Student: The target is a cytoplasmic protein from an unclassified Hydrogenobaculum: MDKKRIENIIFKVSEMLSDPSLDMEVCEEGANPPCVKVTYTTENGSKHQKTIDIMEELSDKSDDEIAKFIVFQTEQFMEEIDSVEYSGE

The starting nanobody, numbered sequentially along its chain, is: QVQLVESGGGLVQAGGSLRLSCAASGFTDNNRMTYWYRQAPGKEREWVAAIVIASGRARYADSVKGRFTISRDNAKNTVYLQMNSLKPEDTAVYYCNVDYLLNPRGFDDYWGQGTQVTVSA

Here is the predicted structure of the unmutated complex.
Amino acid sequence: MDKKRIENIIFKVSEMLSDPSLDMEVCEEGANPPCVKVTYTTENGSKHQKTIDIMEELSDKSDDEIAKFIVFQTEQFMEEIDSVEYSGE
Amino acid sequence: QVQLVESGGGLVQAGGSLRLSCAASGFTDNNRMTYWYRQAPGKEREWVAAIVIASGRARYADSVKGRFTISRDNAKNTVYLQMNSLKPEDTAVYYCNVDYLLNPRGFDDYWGQGTQVTVSA
């Protein structure tokens, strides 16, 4: 996956995830698989990071479909973090 | 069999309201996202809103923020789009779209047939 394609995908993600609690950055050039790093800052100021790999199985999907996959992974990550922070442990 | 059926479109005057529904069947859990898209004649399809079915977290395109509200009723497997303060620019076919993770290597992408919304001046 070349740099221009992943930049287009991240642009699509940013349109759907316009959220001040989220920061996204493309992994370093040459990363294998290609990936994005998501940083989620919760209301108490805690920062949590996840790396989302764009695996080869996704190579046949459109840029829109890959963008929606990243959105979905990000939403699941946020739900996981929120659930842990409000756990009744 | 997964099915998505949109309803609630129609003709409305500017400033009016409509509520669209997307009834889903054939999913085995709530691990999915539902999107509303729209397409006006001669334009590309554009994203309008999204909701995480499990949590209810909603997101909106800037052009509809404050006017549209997406919600879900998981007992009915239905997602709604409440459209208020409608403008002629909102005239489009509205599509329900679902992303559903089946396994760790991939996902399925489902689309409804669309419902027409027409906003007259």
């Amino acid at each position: 996956m070349d740099k221009k394609r992943i930049e287009n995908i991240i642009f699509k993600v940013s349109e759907m995830l316009s959220d001040p609690s989220l920061d996204m950055e493309v992994c370093e050039e040459g990363a294998n698989p290609p990936c994005v790093k998501v940083t989620y800052t919760t209301e108490n100021g805690s920062k949590h990071q996840k790396t989302i790999d764009i695996m080869e199985e996704l190579s046949d999907k459109s840029d829109d479909e890959i963008a929606k996959f990243i959105v979905f992974q990000t939403e699941q990550f946020m739900e996981e973090i929120d659930s842990v922070e409000y756990s009744g442990e | 069999q997964v099915q998505l059926v949109e309803s609630g479109g129609g003709l409305v005057q500017a400033g009016g309201s409509l509520r669209l529904s997307c009834a889903a069947s054939g999913f085995t859990d709530n691990n999915r996202m539902t999107y509303w898209y729209r397409q006006a004649p001669g334009k590309e399809r554009e994203w309008v809103a999204a909701i995480v079915i499990a949590s209810g977290r909603a997101r909106y395109a800037d052009s509809v923020k404050g006017r549209f509200t997406i919600s879900r009723d998981n007992a009915k497997n239905t997602v709604y789009l409440q459209m208020n303060s409608l403008k002629p620019e909102d005239t489009a076919v509205y599509y329900c779209n679902v992303d559903y993770l089946l396994n760790p290597r991939g996902f399925d992408d489902y689309w409804g047939q669309g419902t027409q919304v027409t906003v007259s001046a």

Tutor: All structures and binding outcomes here are computed predictions, not assay measurements.

Student: What does Tyr35Glu, in the binder's CDR1, do in the first round?

Tutor: Predicted binding is much weaker. Tyr35 lies against the target's helical Lys68. Glutamate might seem a natural partner for lysine, but no reliable binding pose emerges, and the starting design remains the reference.

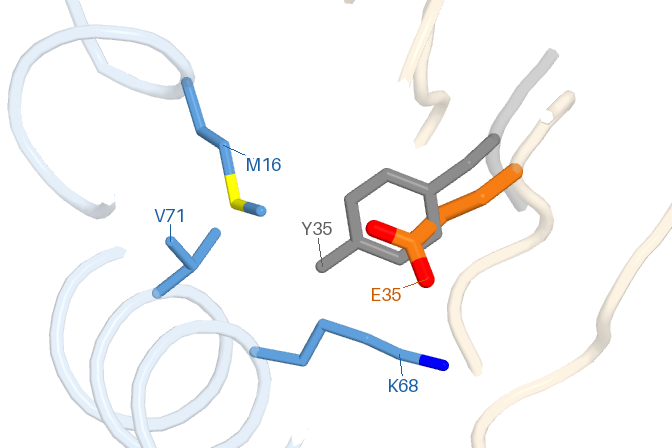
Tyr35Glu, with the old side chain gray, the new one orange, and target Met16, Lys68 and Val71 blue. Each close-up shows one of several predicted models, with close polar atoms joined by dashes; only those that persist from model to model count as bonds in the text.

Student: And Tyr35Gln?

Tutor: It too is expected to reduce affinity sharply. Neutral glutamine also leaves the pose uncertain, so losing the ring probably matters more than adding charge.

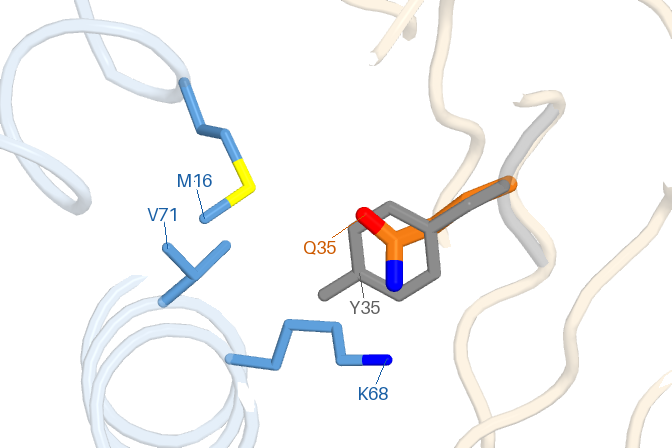
Tyr35Gln overlaid on the earlier pose, beside target Met16, Lys68 and Val71.

Student: What about Thr28Pro in CDR1 with Pro104Ser in CDR3?

Tutor: The predicted effect is positive, making this the reference. Position 28 has no lasting target contact either way, while Ser104 newly grazes target Phe69 and Gln73. Both mutations could alter loop flexibility, but neither can be credited alone.

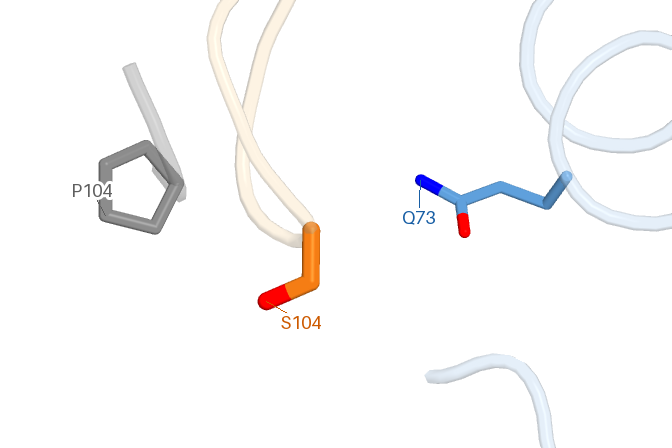
Pro104Ser near target Gln73, with the old binder overlaid on the new pose.

Student: Next, Met33Asn in CDR1 and Asn97Gln in CDR3?

Tutor: The pair is far less likely to bind, by the model, and has no dependable pose. Met33 rests on target Val71, Phe72 and Glu75, a partly greasy patch that may suit asparagine poorly. Asn97 hydrogen-bonds to target Lys68, which a longer amide might overshoot.

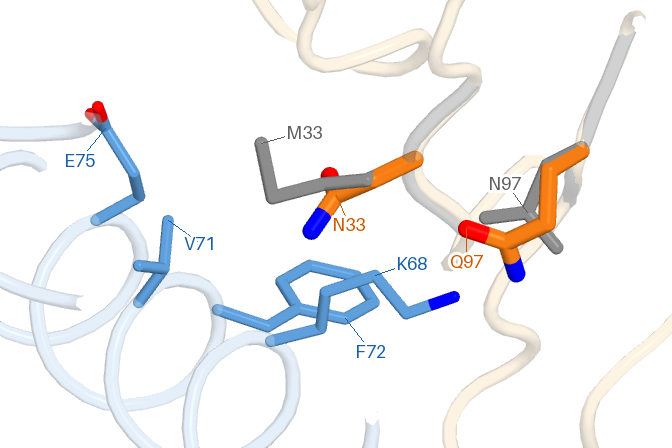
Met33Asn and Asn97Gln overlaid on the earlier pose, with target Lys68, Val71, Phe72 and Glu75.

Student: How do Tyr35Arg and Ser104Arg fare?

Tutor: Predicted binding is far weaker, with no convincing pose. Arg35 would put positive charge beside target Lys68, although bulky Arg104 could share the blame.

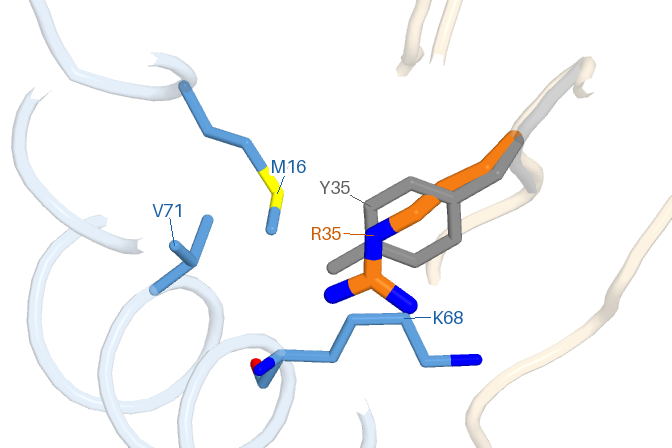
Tyr35Arg overlaid on the earlier pose, near target Met16, Lys68 and Val71.

Student: And Arg59Trp in CDR2 with Phe107Leu in CDR3?

Tutor: The predicted effect is strongly negative, and the pose is unresolved. Arg59 lies along target Leu17 and Asp19 and forms salt bridges to Asp19 and Glu75, which tryptophan cannot do. Phe107 covers target Leu58, Lys61, Glu65 and Phe69, so two contact patches change at once.

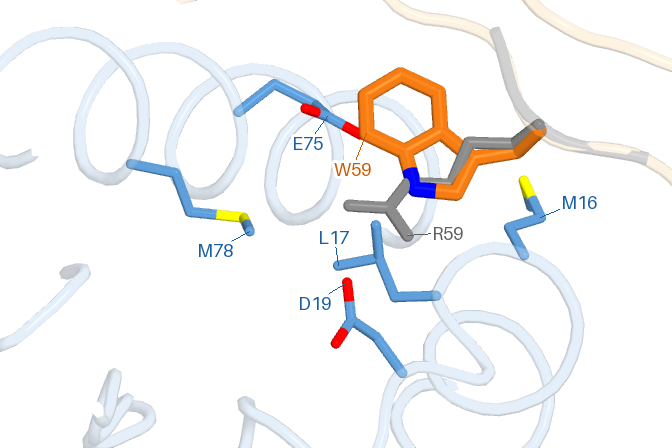
Arg59Trp overlaid on the earlier pose, among target Met16, Leu17, Asp19, Glu75 and Met78.

Student: What comes of Thr34Val in CDR1 and Gly106Gln in CDR3?

Tutor: They are expected to enhance affinity and become part of the reference. Neither residue 34 contacts the target steadily. Gly106 skims target Leu58 and Phe69, and Gln106 only Phe69. The gains lie elsewhere, perhaps through loop adjustment: Tyr35 meets target Met16, Asp109 meets target Glu65, and Ser104's backbone hydrogen-bonds to target Gln73.

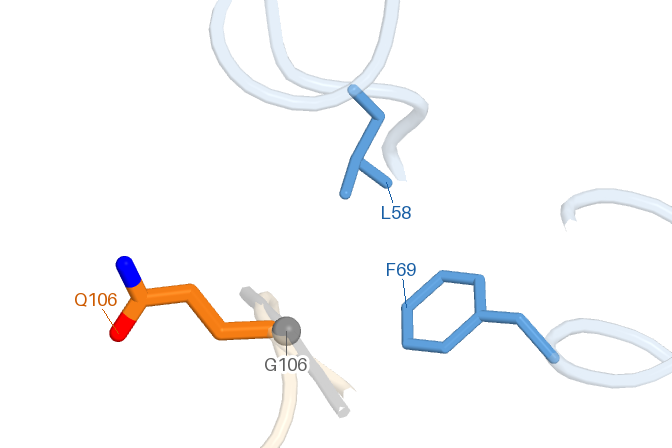
Gly106Gln beside target Leu58 and Phe69.

Student: What about Asn31Leu in CDR1 with Phe107Tyr?

Tutor: Predicted binding is much weaker. Leu31 cannot make Asn31's hydrogen bond to target Gln76, Tyr107 leaves the patch that phenylalanine covered, and binder Leu101 loses target Phe69 and Phe72. Despite some new contacts elsewhere, CDR3's hydrophobic grip seems disrupted.

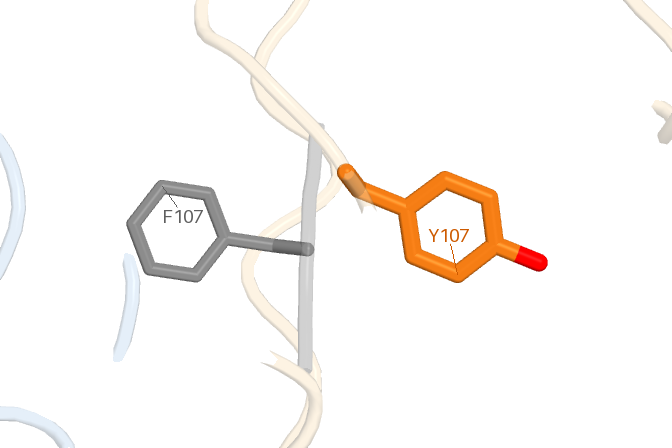
Phe107Tyr with the old binder overlaid on the new pose, and no target residue near enough to draw.

Student: And Arg32Tyr in CDR1?

Tutor: This design is more likely to bind, by the model, and becomes the reference. Both side chains only brush target Phe72, so the benefit is probably indirect. Framework Tyr37 gains packing and a hydrogen bond with target Asp64. However, the binder's hydrogen bonds to target Gln76 and Gln73 and its Met16 contact through Tyr35 disappear, and its Asp99 nears the like-charged target Glu65.

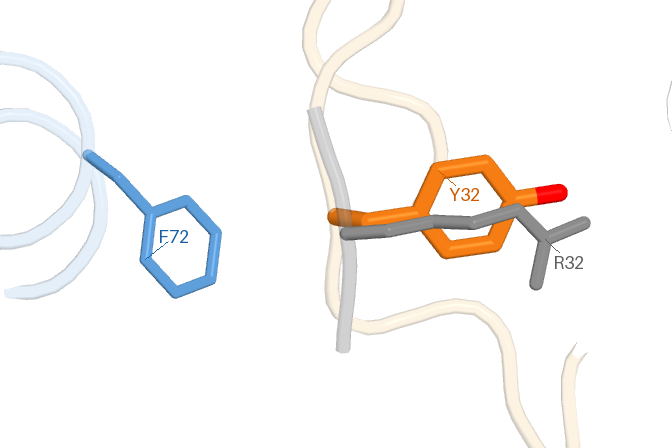
Arg32Tyr next to target Phe72.

Student: What does Asn31Gly do?

Tutor: It is expected to reduce affinity greatly. Either residue just grazes target Phe72, but Tyr37 stops packing against target Asp64, and the salt bridge to target Lys68 passes from Asp99 to Asp109. Glycine may loosen CDR1, though the contacts don't establish that.

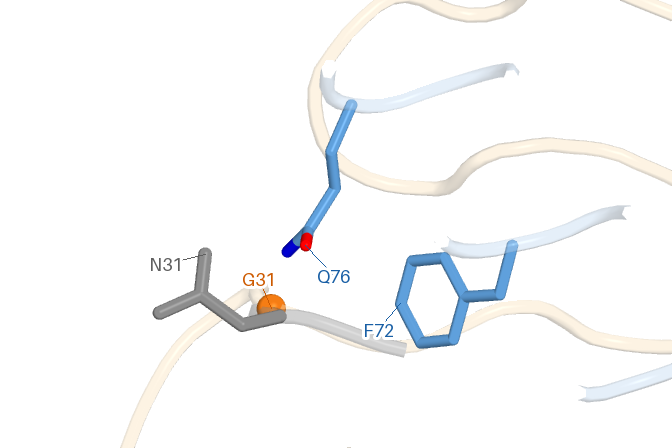
Asn31Gly near target Phe72 and Gln76.

Student: How about Tyr35Asp?

Tutor: The predicted effect is strongly negative. Short aspartate hardly reaches target Lys68, and Tyr37 loses target Asp64. Met33 shifts from target Glu75 to Lys68, but apparently cannot stand in for the ring.

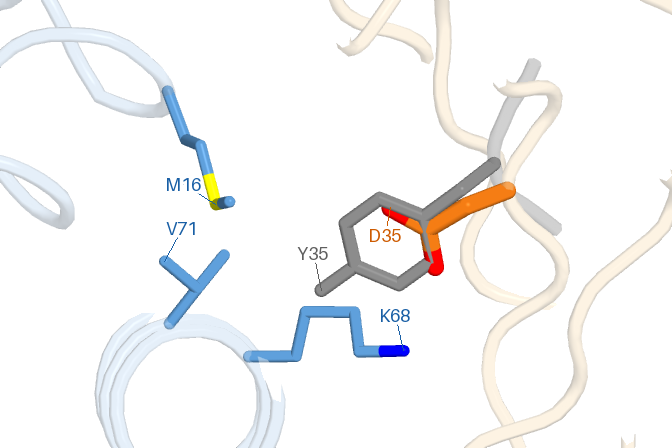
Tyr35Asp with target Met16, Lys68 and Val71.

Student: And Tyr35Ile with Phe107Ala?

Tutor: Predicted binding is far weaker, without a trustworthy pose. Branched isoleucine lacks the flat face Tyr35 offers target Lys68, and alanine is probably too small to span target Leu58, Lys61 and Glu65. Either could be responsible.

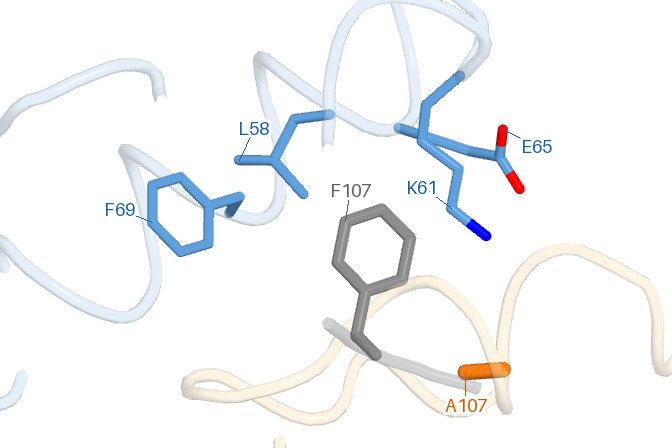
Phe107Ala overlaid on the earlier pose, with target Leu58, Lys61, Glu65 and Phe69.

Student: What happens with Asn31Ser and Phe107Tyr?

Tutor: The pair is much less likely to bind, by the model. Ser31 brushes target Phe72 as asparagine does, but Tyr107 keeps only target Glu65, losing Leu58 and Lys61. Tyr37's packing on target Asp64 also goes, as with Gly31, so tyrosine need not be the sole cause.

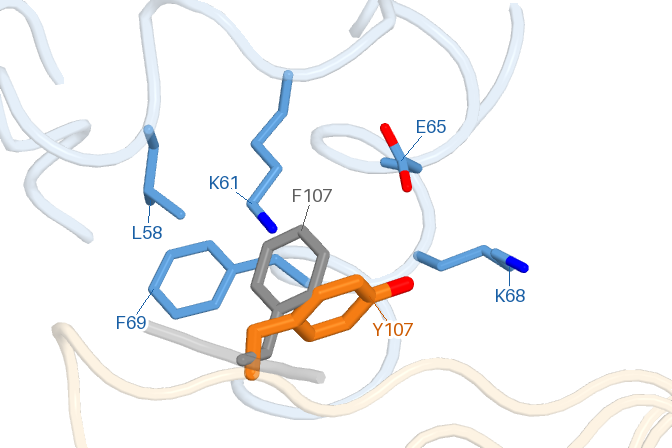
Phe107Tyr amid target Leu58, Lys61, Glu65, Lys68 and Phe69.

Student: And Phe107Leu alone?

Tutor: Predicted binding is about the same, so the reference stays. Leucine gives up packing on target Leu58 and Lys61, but keeps Glu65 and adds a backbone hydrogen bond to Lys61. That points to Arg59Trp as the earlier pair's likelier problem, although the reference has since changed.

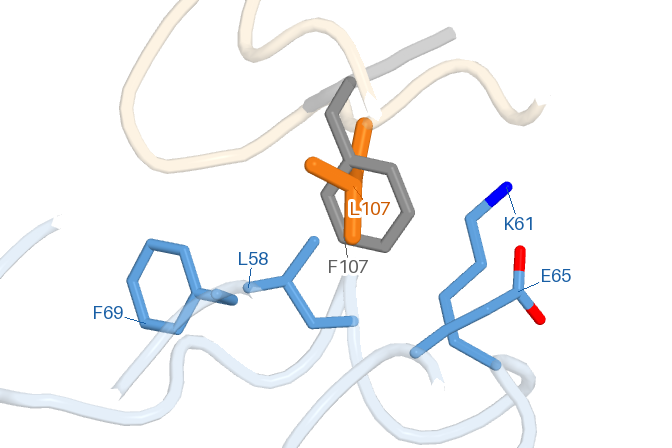
Phe107Leu beside target Leu58, Lys61, Glu65 and Phe69.

Student: What about Leu101Phe and Arg105Val, both in CDR3?

Tutor: The predicted effect is neutral, and they aren't kept. Phe101 adds target Lys68 to leucine's contacts with Phe69 and Phe72. Val105 still touches target Met55 and Glu57 but forfeits arginine's salt bridge to Glu57. A gain and a loss may cancel.

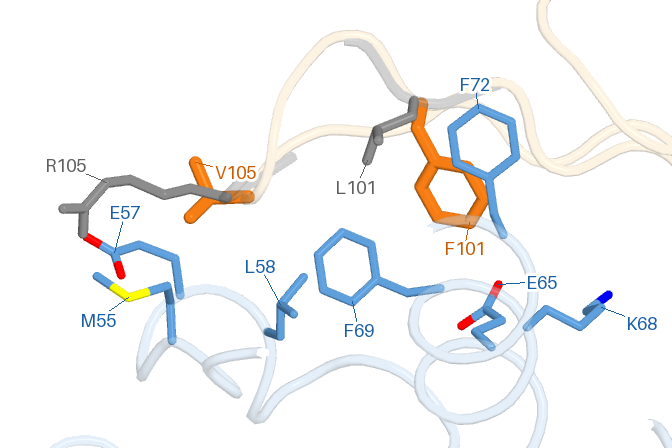
Leu101Phe and Arg105Val with target Met55, Glu57, Leu58, Glu65, Lys68, Phe69 and Phe72.

Student: How does Tyr35Phe do?

Tutor: Expected affinity is essentially unchanged, as is the reference. Phenylalanine lies against target Lys68 just as tyrosine does. The hydroxyl appears dispensable, while the ring, absent from every other replacement here, seems to supply the useful surface.

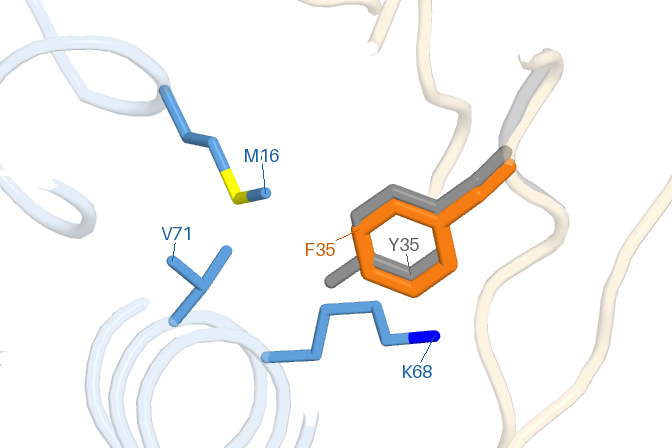
Tyr35Phe near target Met16, Lys68 and Val71.

Student: And Asp99Tyr in CDR3 with Phe107Tyr?

Tutor: Predicted binding is weaker. Tyr99 trades a salt bridge to target Lys68, and a like-charge approach to Glu65, for packing on Lys68, Phe69 and Phe72 and a hydrogen bond to Phe69's backbone. Tyr107 keeps phenylalanine's contacts and hydrogen-bonds to target Glu65, but Arg105 loses target Glu57. The lost salt bridges may outweigh these gains, even though Asp109 picks one up with target Lys68.

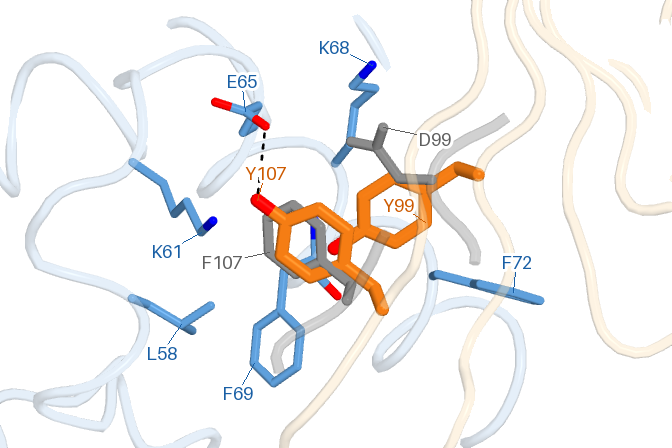
Phe107Tyr and Asp99Tyr with target Leu58, Lys61, Glu65, Lys68, Phe69 and Phe72.

Student: Which design is best overall?

Tutor: The one carrying Thr28Pro, Arg32Tyr, Thr34Val, Pro104Ser and Gly106Gln. Its modelled interface is confident, and its predicted binding is far stronger than at the start: QVQLVESGGGLVQAGGSLRLSCAASGFPDNNYMVYWYRQAPGKEREWVAAIVIASGRARYADSVKGRFTISRDNAKNTVYLQMNSLKPEDTAVYYCNVDYLLNSRQFDDYWGQGTQVTVSA

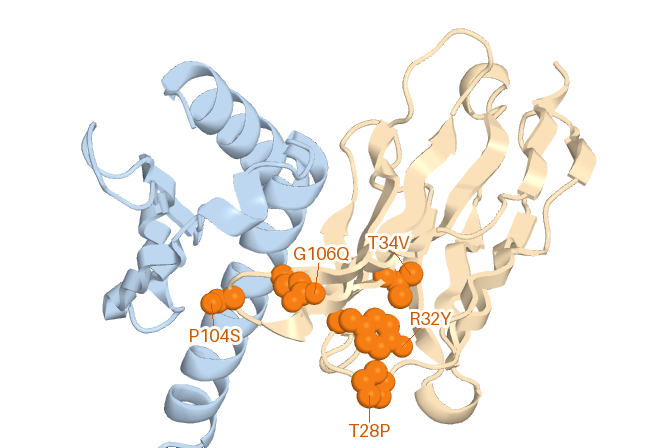
The final complex, with the target pale blue, the binder pale orange and the mutated side chains as orange spheres.

Student: So what does this target want from a binder?

Tutor: The predictions favor surrounding target Lys68 with an aromatic ring at binder position 35, a hydrogen bond from Asn97 and a salt bridge from Asp99, while Tyr37 engages target Asp64. Hydrophobic side chains at 33 and 101 cover target Val71, Phe72 and Phe69, and phenylalanine or leucine suits 107, beside target Glu65. Binder Arg57, Arg59 and Arg105 pair with target Asp19, Glu57, Glu75 and Asp82. Support from combined mutations or contacts alone is less certain than the evidence at 35.

The predictions disfavor nonaromatic residues at 35, replacing Asn31 and, more tentatively, replacing Arg59 or using tyrosine at 107. Every predicted gain comes from positions with little direct contact, which suggests keeping the central contacts and varying the loop residues around them.